A site that mixes aliphatic side chains with lysines and exposed backbone poses a double problem: a binder has to cover the greasy surface without stranding polar groups away from water or a partner. The target here is a bacterial SpoVT-AbrB domain-containing protein, and the binder is a 125-residue nanobody. Every structure is modelled, and every statement about binding is a prediction drawn from the modelled interface rather than a measurement.

The target sequence is: MMFIEAMHIYKFKDGRIKLKTSGKYIWAIPKRLEEENISLGDIVLVPCKKNNAPVIVLNVFENNNKKFGYKHKKVIKVLDKMIKK

The starting nanobody is: QVQLQESGGGLVQPGSSLRLSCAASGFTFSNYYMHWVRQAPGKGPEWVSIISDDGGETNYATSVKGRFSISRDNPSKTLYLQMNSLRPEDSAVYYCARFWVSGGDSDGRRGGGYRGQGTQVTVSS

Predicted structure:
């Protein structure tokens, strides 16, 4: 199963975008999004405790046969690709 | 034309230090978050470190934290990676890459994903 490690981003009132570099978190990539080839630098929408939020992808990795202490929530959709086709 | 040129790689023994440099041209360097990415043969790219546009915030992959230090000099349009206590698993081609446009619309996203040719780091006894 494929996963991302990502950072939250937030947008300032003046239009600046900043990465929240203090934390990195993991979400699962659902099968329906595998064809999107989610990669480093893409912005994706993810579920959080109360809201959906944008995150920027740092790593994409596969976790076969390793147990997490909990199931990871899934990426909802791709918002922006760092590299355009 | 955006250009990024990495240098400073080499063949070194475990425990050695190297300092990588990246010369940038063709874009407003101080507007971008920059990062280092590395790629070992037969593996996908691995993010190493990121630095904010003004240099005030940094973060590192767990595998290099405490050993590597990213910095930048905006007047000279240069990005650096100080690598200490090198290990064989650090062997890879290291790329300097433009990551994100600060301070406005994401026009840099259309030109995003630029990286240089890479510089080879080989750590072997």

Numbering is sequential along each chain and follows no antibody scheme. At the outset, the binder's CDR3 residues Phe99 and Trp100 cover target Ile17, Leu19, Leu40, Gly41, Ile43 and Ile56. Binder Tyr33 and His35 in CDR1 and Trp47 in the framework extend this packing, while Glu57 and Asn59 in CDR2 hydrogen-bond to target Thr21. Each step alters the working design, meaning the best so far, and is compared with it.

In the first step, F99A/G104T/R109K seems to strongly disfavor predicted complex formation. Among these CDR3 residues, Phe99 has the most to lose, since it rests on target Leu19, Leu40, Gly41 and Ile56. Removing its ring is the likeliest cause, although the variant cannot be placed reliably and the swaps come together.

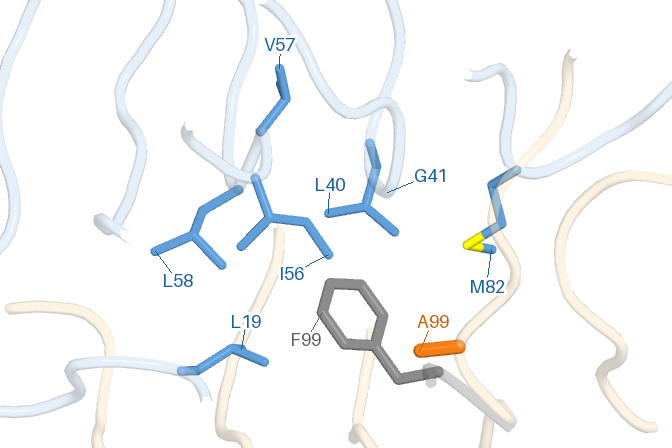
F99A, laid onto the earlier pose near target Leu19, Leu40 and Ile56, with the old side chain gray, the new one orange and target residues blue. Dashes in these pictures mark polar contacts in a single prediction; the discussion ignores those that don't recur across predictions.

With R109K alone, the binder is expected to bind as before. Neither cationic side chain holds a lasting contact with the target, which suggests that the preceding loss arises from the other swaps.

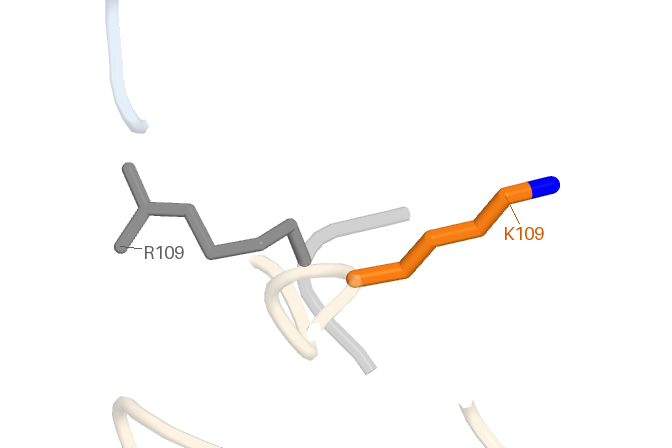
R109K, with the old binder laid onto the new pose and no target residue near enough to draw.

In the model, E57D/S102V/G112R seems not to matter for binding. The shorter Asp57 gives up the hydrogen bond to target Thr21, while in CDR3 Val102 settles against target Arg16 and Arg112 finds no partner. Small gains and losses may cancel.

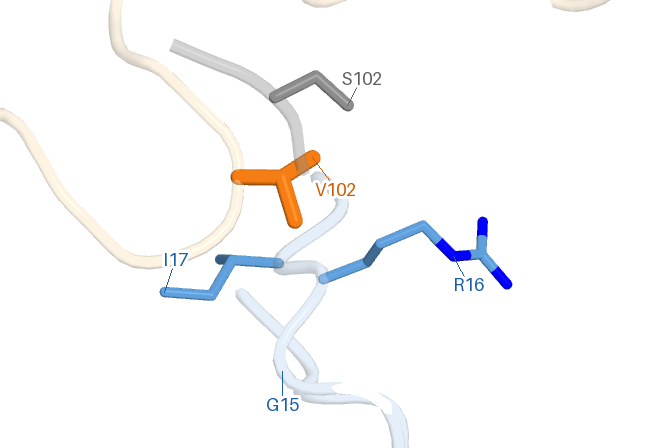
S102V beside target Gly15, Arg16 and Ile17.

The variant G103N shows essentially no change in predicted affinity. This CDR3 glycine only grazes target Gly15, Arg16 and Ile17, and the added amide merely brushes Arg16.

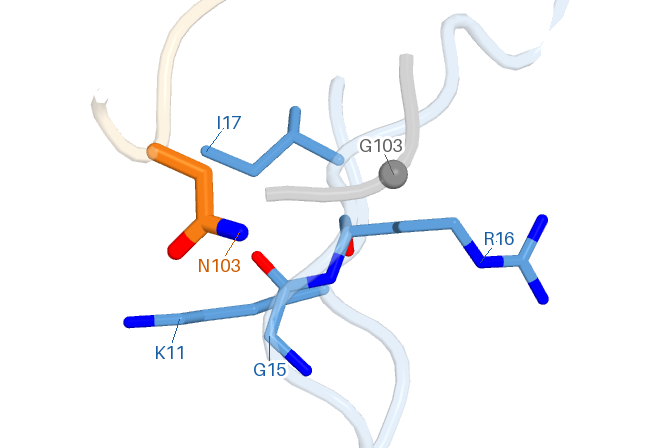
G103N near target Gly15, Arg16 and Ile17, with the old binder laid onto the new pose.

Relative to the working design, E57L/G103D/G104T is predicted to disfavor complex formation. Leucine cannot keep the hydrogen bond to target Thr21, and replacing adjacent glycines may restrict CDR3. Without a dependable pose, both explanations remain conjecture.

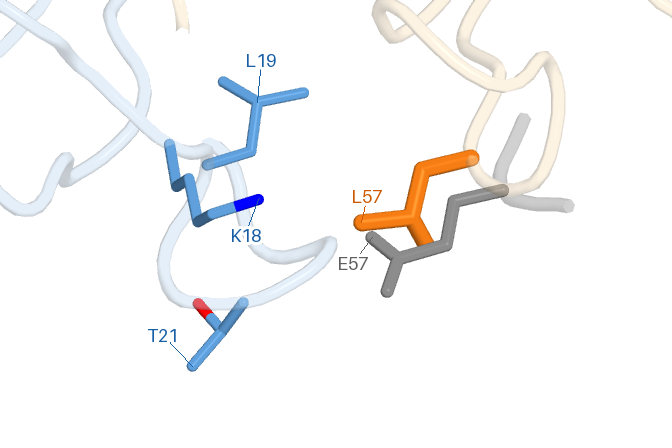
E57L beside target Lys18, Leu19 and Thr21.

Carrying R110G, the binder is expected to bind about as readily as before. Neither residue at this CDR3 position engages the target steadily. Elsewhere, binder Ile50 gains packing on target Thr21, while binder His35, Phe99 and Trp100 each lose some.

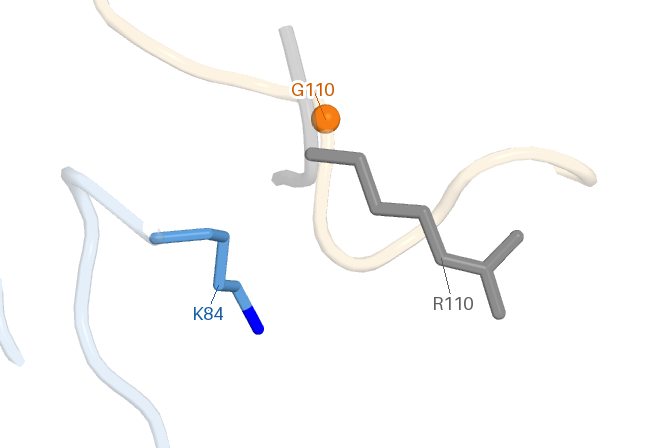
R110G with target Lys84.

The charge reversal E57R seems to make little difference to modelled binding. Arginine trades the hydrogen bond to target Thr21 for packing on Leu19 and Thr21 and a bond to the Lys20 backbone. Despite the target's nearby lysines, this position apparently does not need an acid.

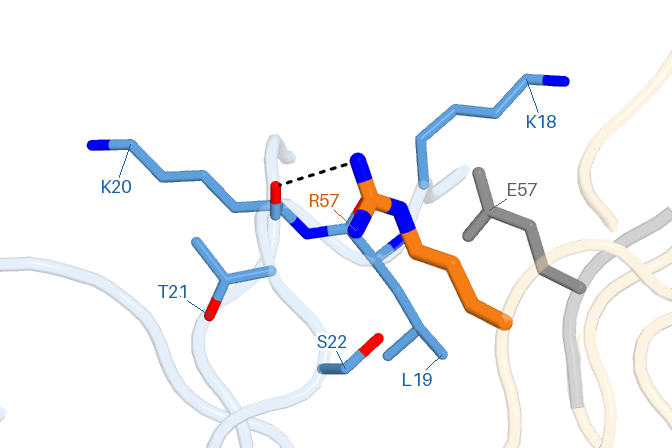
E57R beside target Leu19, Lys20 and Thr21.

For G112A, computed affinity is about unchanged. Glycine only skims target Met82 and alanine makes no stable contact, so this part of CDR3 appears peripheral.

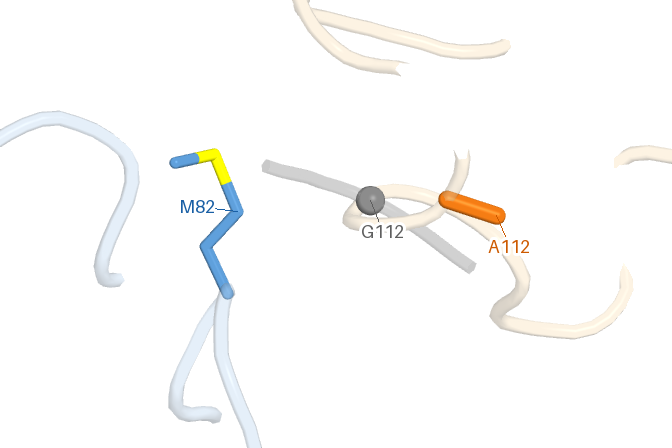
G112A with target Met82.

Against the working design, T58Y/F99I/G104S seems to disfavor the modelled complex. Tyr58 in CDR2 and Ser104 remain marginal, but Ile99 retains only target Ile56 from the patch that phenylalanine covers. The pose shifts, and binder His35 leaves target Leu40. A smaller, branched hydrophobe probably cannot span this surface, though the swap is not isolated.

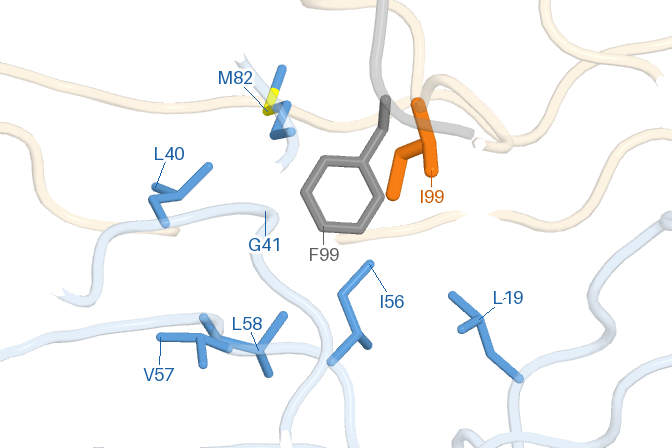
F99I among target Leu19, Leu40, Gly41 and Ile56.

With T58N, the binder is predicted to bind as it did. Threonine and asparagine both lie at the fringe of target Thr21, so little is exchanged.

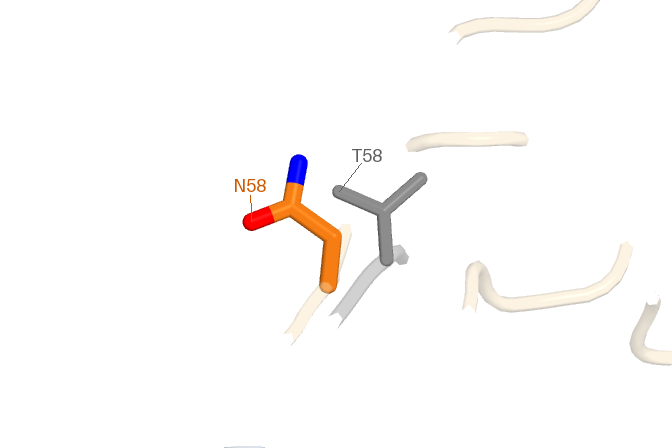
T58N, with no target residue close enough to show.

The combination Y33F/R98G/G104S seems to hurt predicted binding. Phe33 keeps the packing on target Lys18 and Leu19 and adds Ile17, but lacks the hydroxyl that bonds to the Leu19 backbone. Binder Arg98 has no steady target contact, yet may support CDR3. As the pose shifts, binder Phe99 loses target Leu19 and Gly41, and no single swap can be blamed.

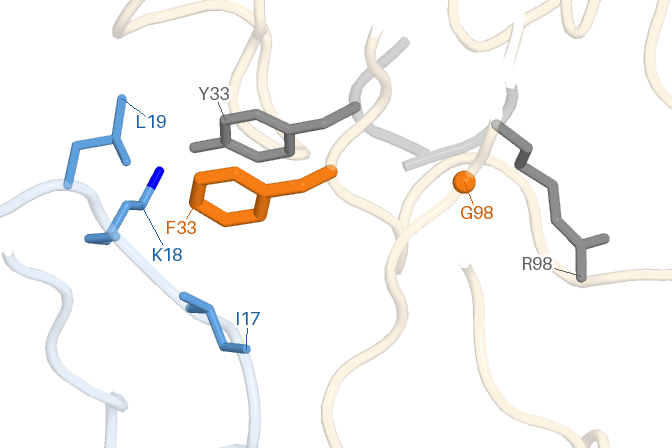
Y33F and R98G with target Ile17, Lys18 and Leu19.

The variant I50L brings a gain in predicted affinity. In CDR2, Ile50 scarcely reaches target Leu19, whereas Leu50 packs against target Met7, and binder Glu57 adds packing on target Thr21. Moving the branch one carbon outward plausibly fits the same nonpolar volume better to the surface. This variant replaces the starting sequence as the working design.

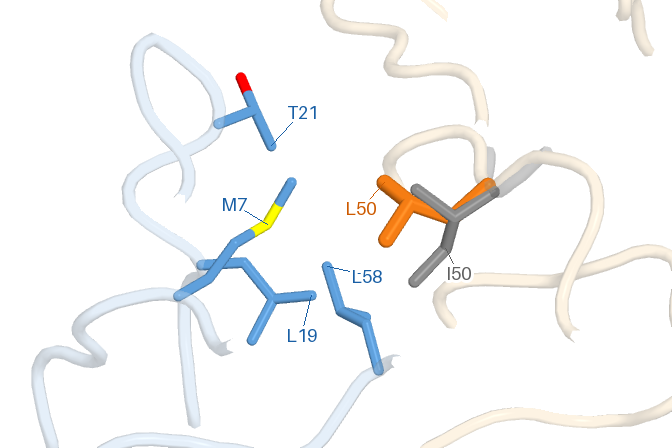
I50L among target Met7, Leu19, Thr21 and Leu58.

Relative to this new working design, S102M seems to leave predicted complex formation unaffected. Serine lightly touches target Gly15 to Ile17, while methionine reaches target Lys11 and Ile43. The contacts do not explain why the extra packing brings no benefit, and the swap is not kept.

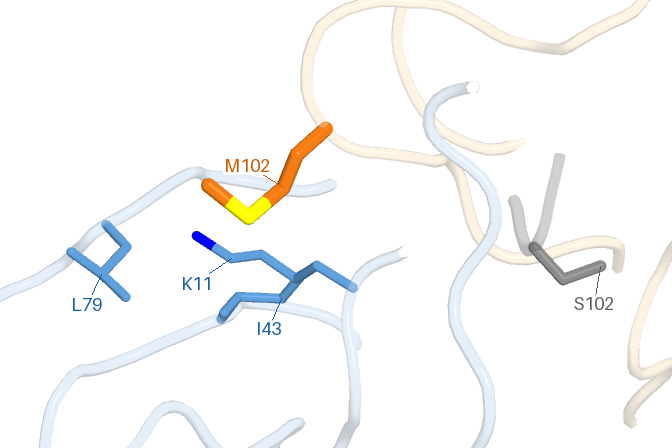
S102M near target Lys11 and Ile43, with the old binder laid onto the new pose.

With Y33F/L50N/S102K, the binder is expected to bind far less readily. Lys102 forms a salt bridge with target Asp80, but Phe33 forfeits the bond to the target Leu19 backbone and Asn50 loses target Met7. The new ion pair apparently cannot compensate.

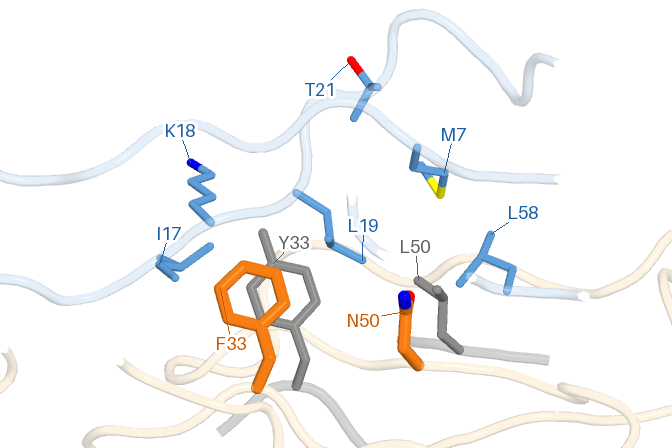
Y33F and L50N near target Met7, Lys18 and Leu19.

On its own, L50N seems to hurt modelled binding severely. No reliable pose emerges, but this swap is evidently sufficient for a large loss. Asparagine resembles leucine in shape, so the likely cost is a polar amide facing target Met7 and its nonpolar neighbors.

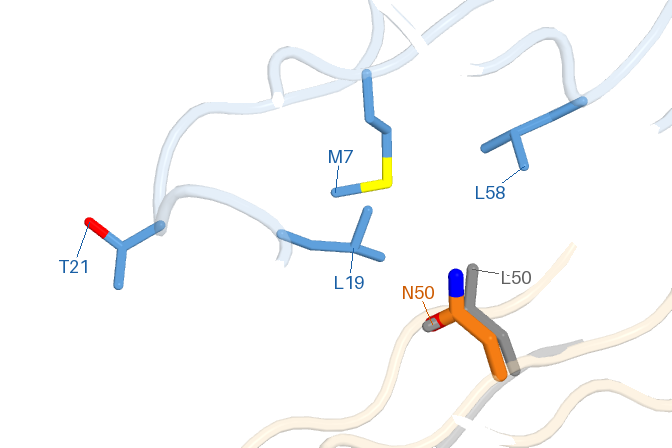
L50N among target Met7, Leu19 and Leu58.

For F99V, the calculation gives a loss in affinity. In the working design Phe99 spans target Leu19, Ile56 and Leu58, whereas valine holds only Ile56. The pose moves and binder Leu50 parts from target Met7. This single swap supports the inference from the alanine and isoleucine variants that position 99 needs reach as well as hydrophobicity.

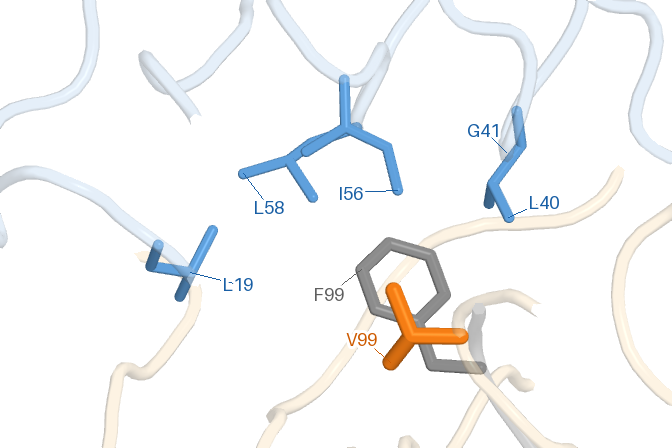
F99V among target Leu19, Ile56 and Leu58.

Compared with the working design, Y33W/E57N/G111L is predicted to strongly disfavor complex formation. The swaps replace residues that hydrogen-bond to target Leu19 and Thr21, along with a CDR3 glycine next to target Met82. The added bulk may crowd the interface, but there is no trustworthy pose to confirm it.

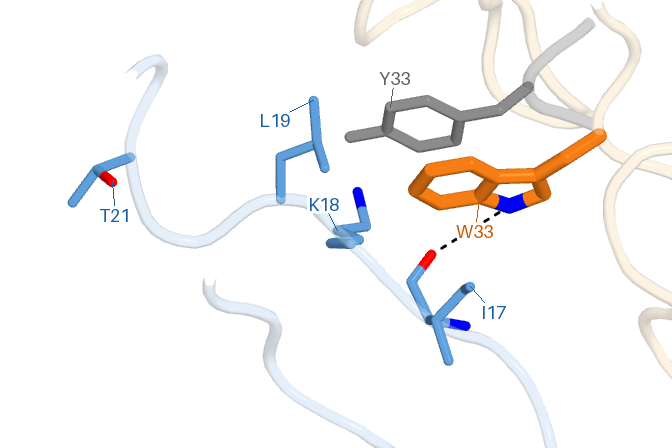
Y33W beside target Ile17, Lys18 and Leu19.

With Y33L/R109K/R110H, the binder is expected to bind more readily. Leu33 packs against target Ile17 and Leu19 without tyrosine's hydrogen bond, and Lys109 stays out of contact. In the working design Arg110 pairs with target Asp80 and lies against Met82, whereas His110 only grazes target Gly15. The pose shifts, so that binder Leu50 moves from target Met7 to Leu58, binder Asp53 forms a salt bridge with target Lys18, and binder Glu57 meets target Leu19. A compact residue at 33 may permit this reseating, but the credit belongs to the set, and all three swaps are carried forward.

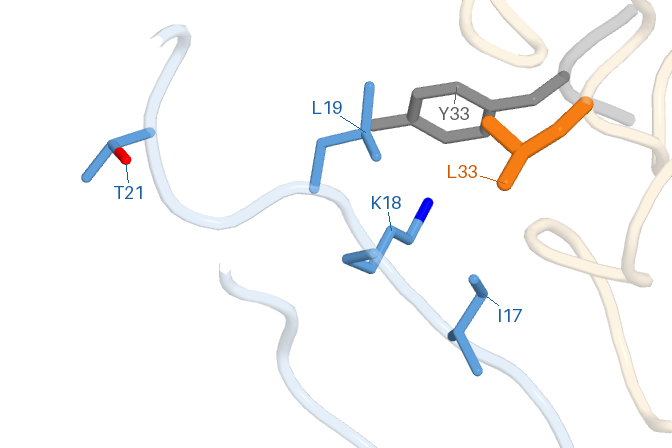
Y33L beside target Ile17, Lys18 and Leu19.

The swap N59W seems to hurt predicted binding greatly. Binder Asn59 fits against target Met7 and Lys24 and hydrogen-bonds to Lys24 and the Ser22 backbone. An indole probably cannot reproduce these bonds or fit the same space, although the variant gives no dependable pose. The swap is discarded.

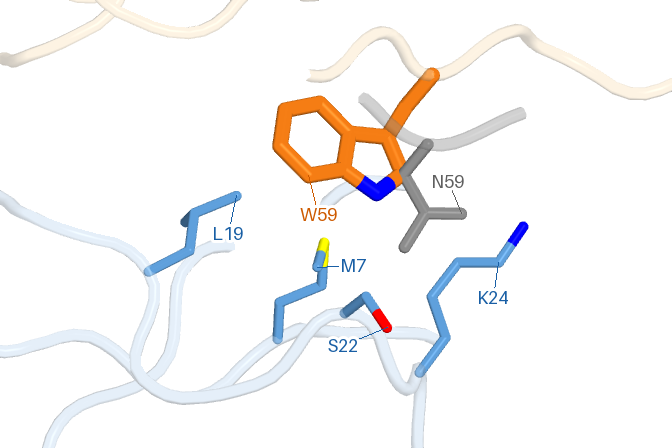
N59W among target Met7, Ser22 and Lys24.

The best design overall carries Y33L/I50L/R109K/R110H. Its interface is modelled with confidence, and it is predicted to bind far better than the start.

Its sequence is: QVQLQESGGGLVQPGSSLRLSCAASGFTFSNYLMHWVRQAPGKGPEWVSLISDDGGETNYATSVKGRFSISRDNPSKTLYLQMNSLRPEDSAVYYCARFWVSGGDSDGKHGGGYRGQGTQVTVSS

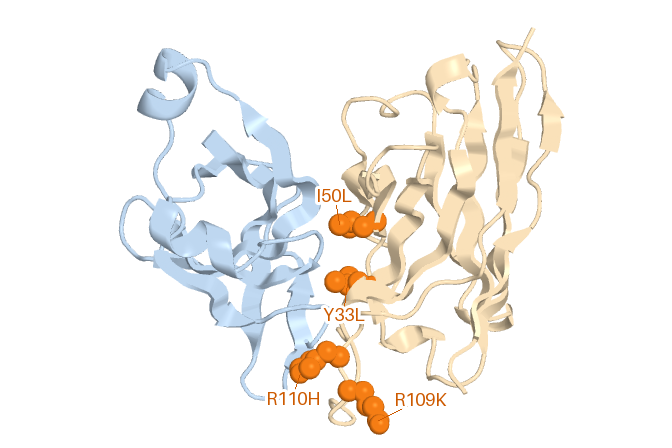
The whole final complex, with the target pale blue, the binder pale orange and side chains that differ from the start as orange spheres.

The predictions favor a binder with large aromatic side chains at 99 and 100. In the final model, Phe99 covers target Gly41, Ile56, Leu58 and Met82, and Trp100, which is never varied, lies on target Ile17, Ile43, Ile56 and Asp80 to Met82. Around them, leucine is favored at binder position 50 and, in company with the swaps at 109 and 110, at 33. Binder His35, Val37 and Trp47, also untested, gather around target Leu40.

Polar contacts complete the interface. A small amide suits binder position 59, binder Asp53 pairs with target Lys18, and binder Val101 and Ser102 hydrogen-bond to the target Ile17 backbone. Binder positions 57, 58, 102, 103 and 112 accept some swaps without predicted benefit. The changes to avoid are a smaller side chain at 99, a polar one at 50 and a bulky one at 59. Less certainly, so are tryptophan or phenylalanine at 33 and replacements for Gly104, which appear only in combinations predicted to bind worse.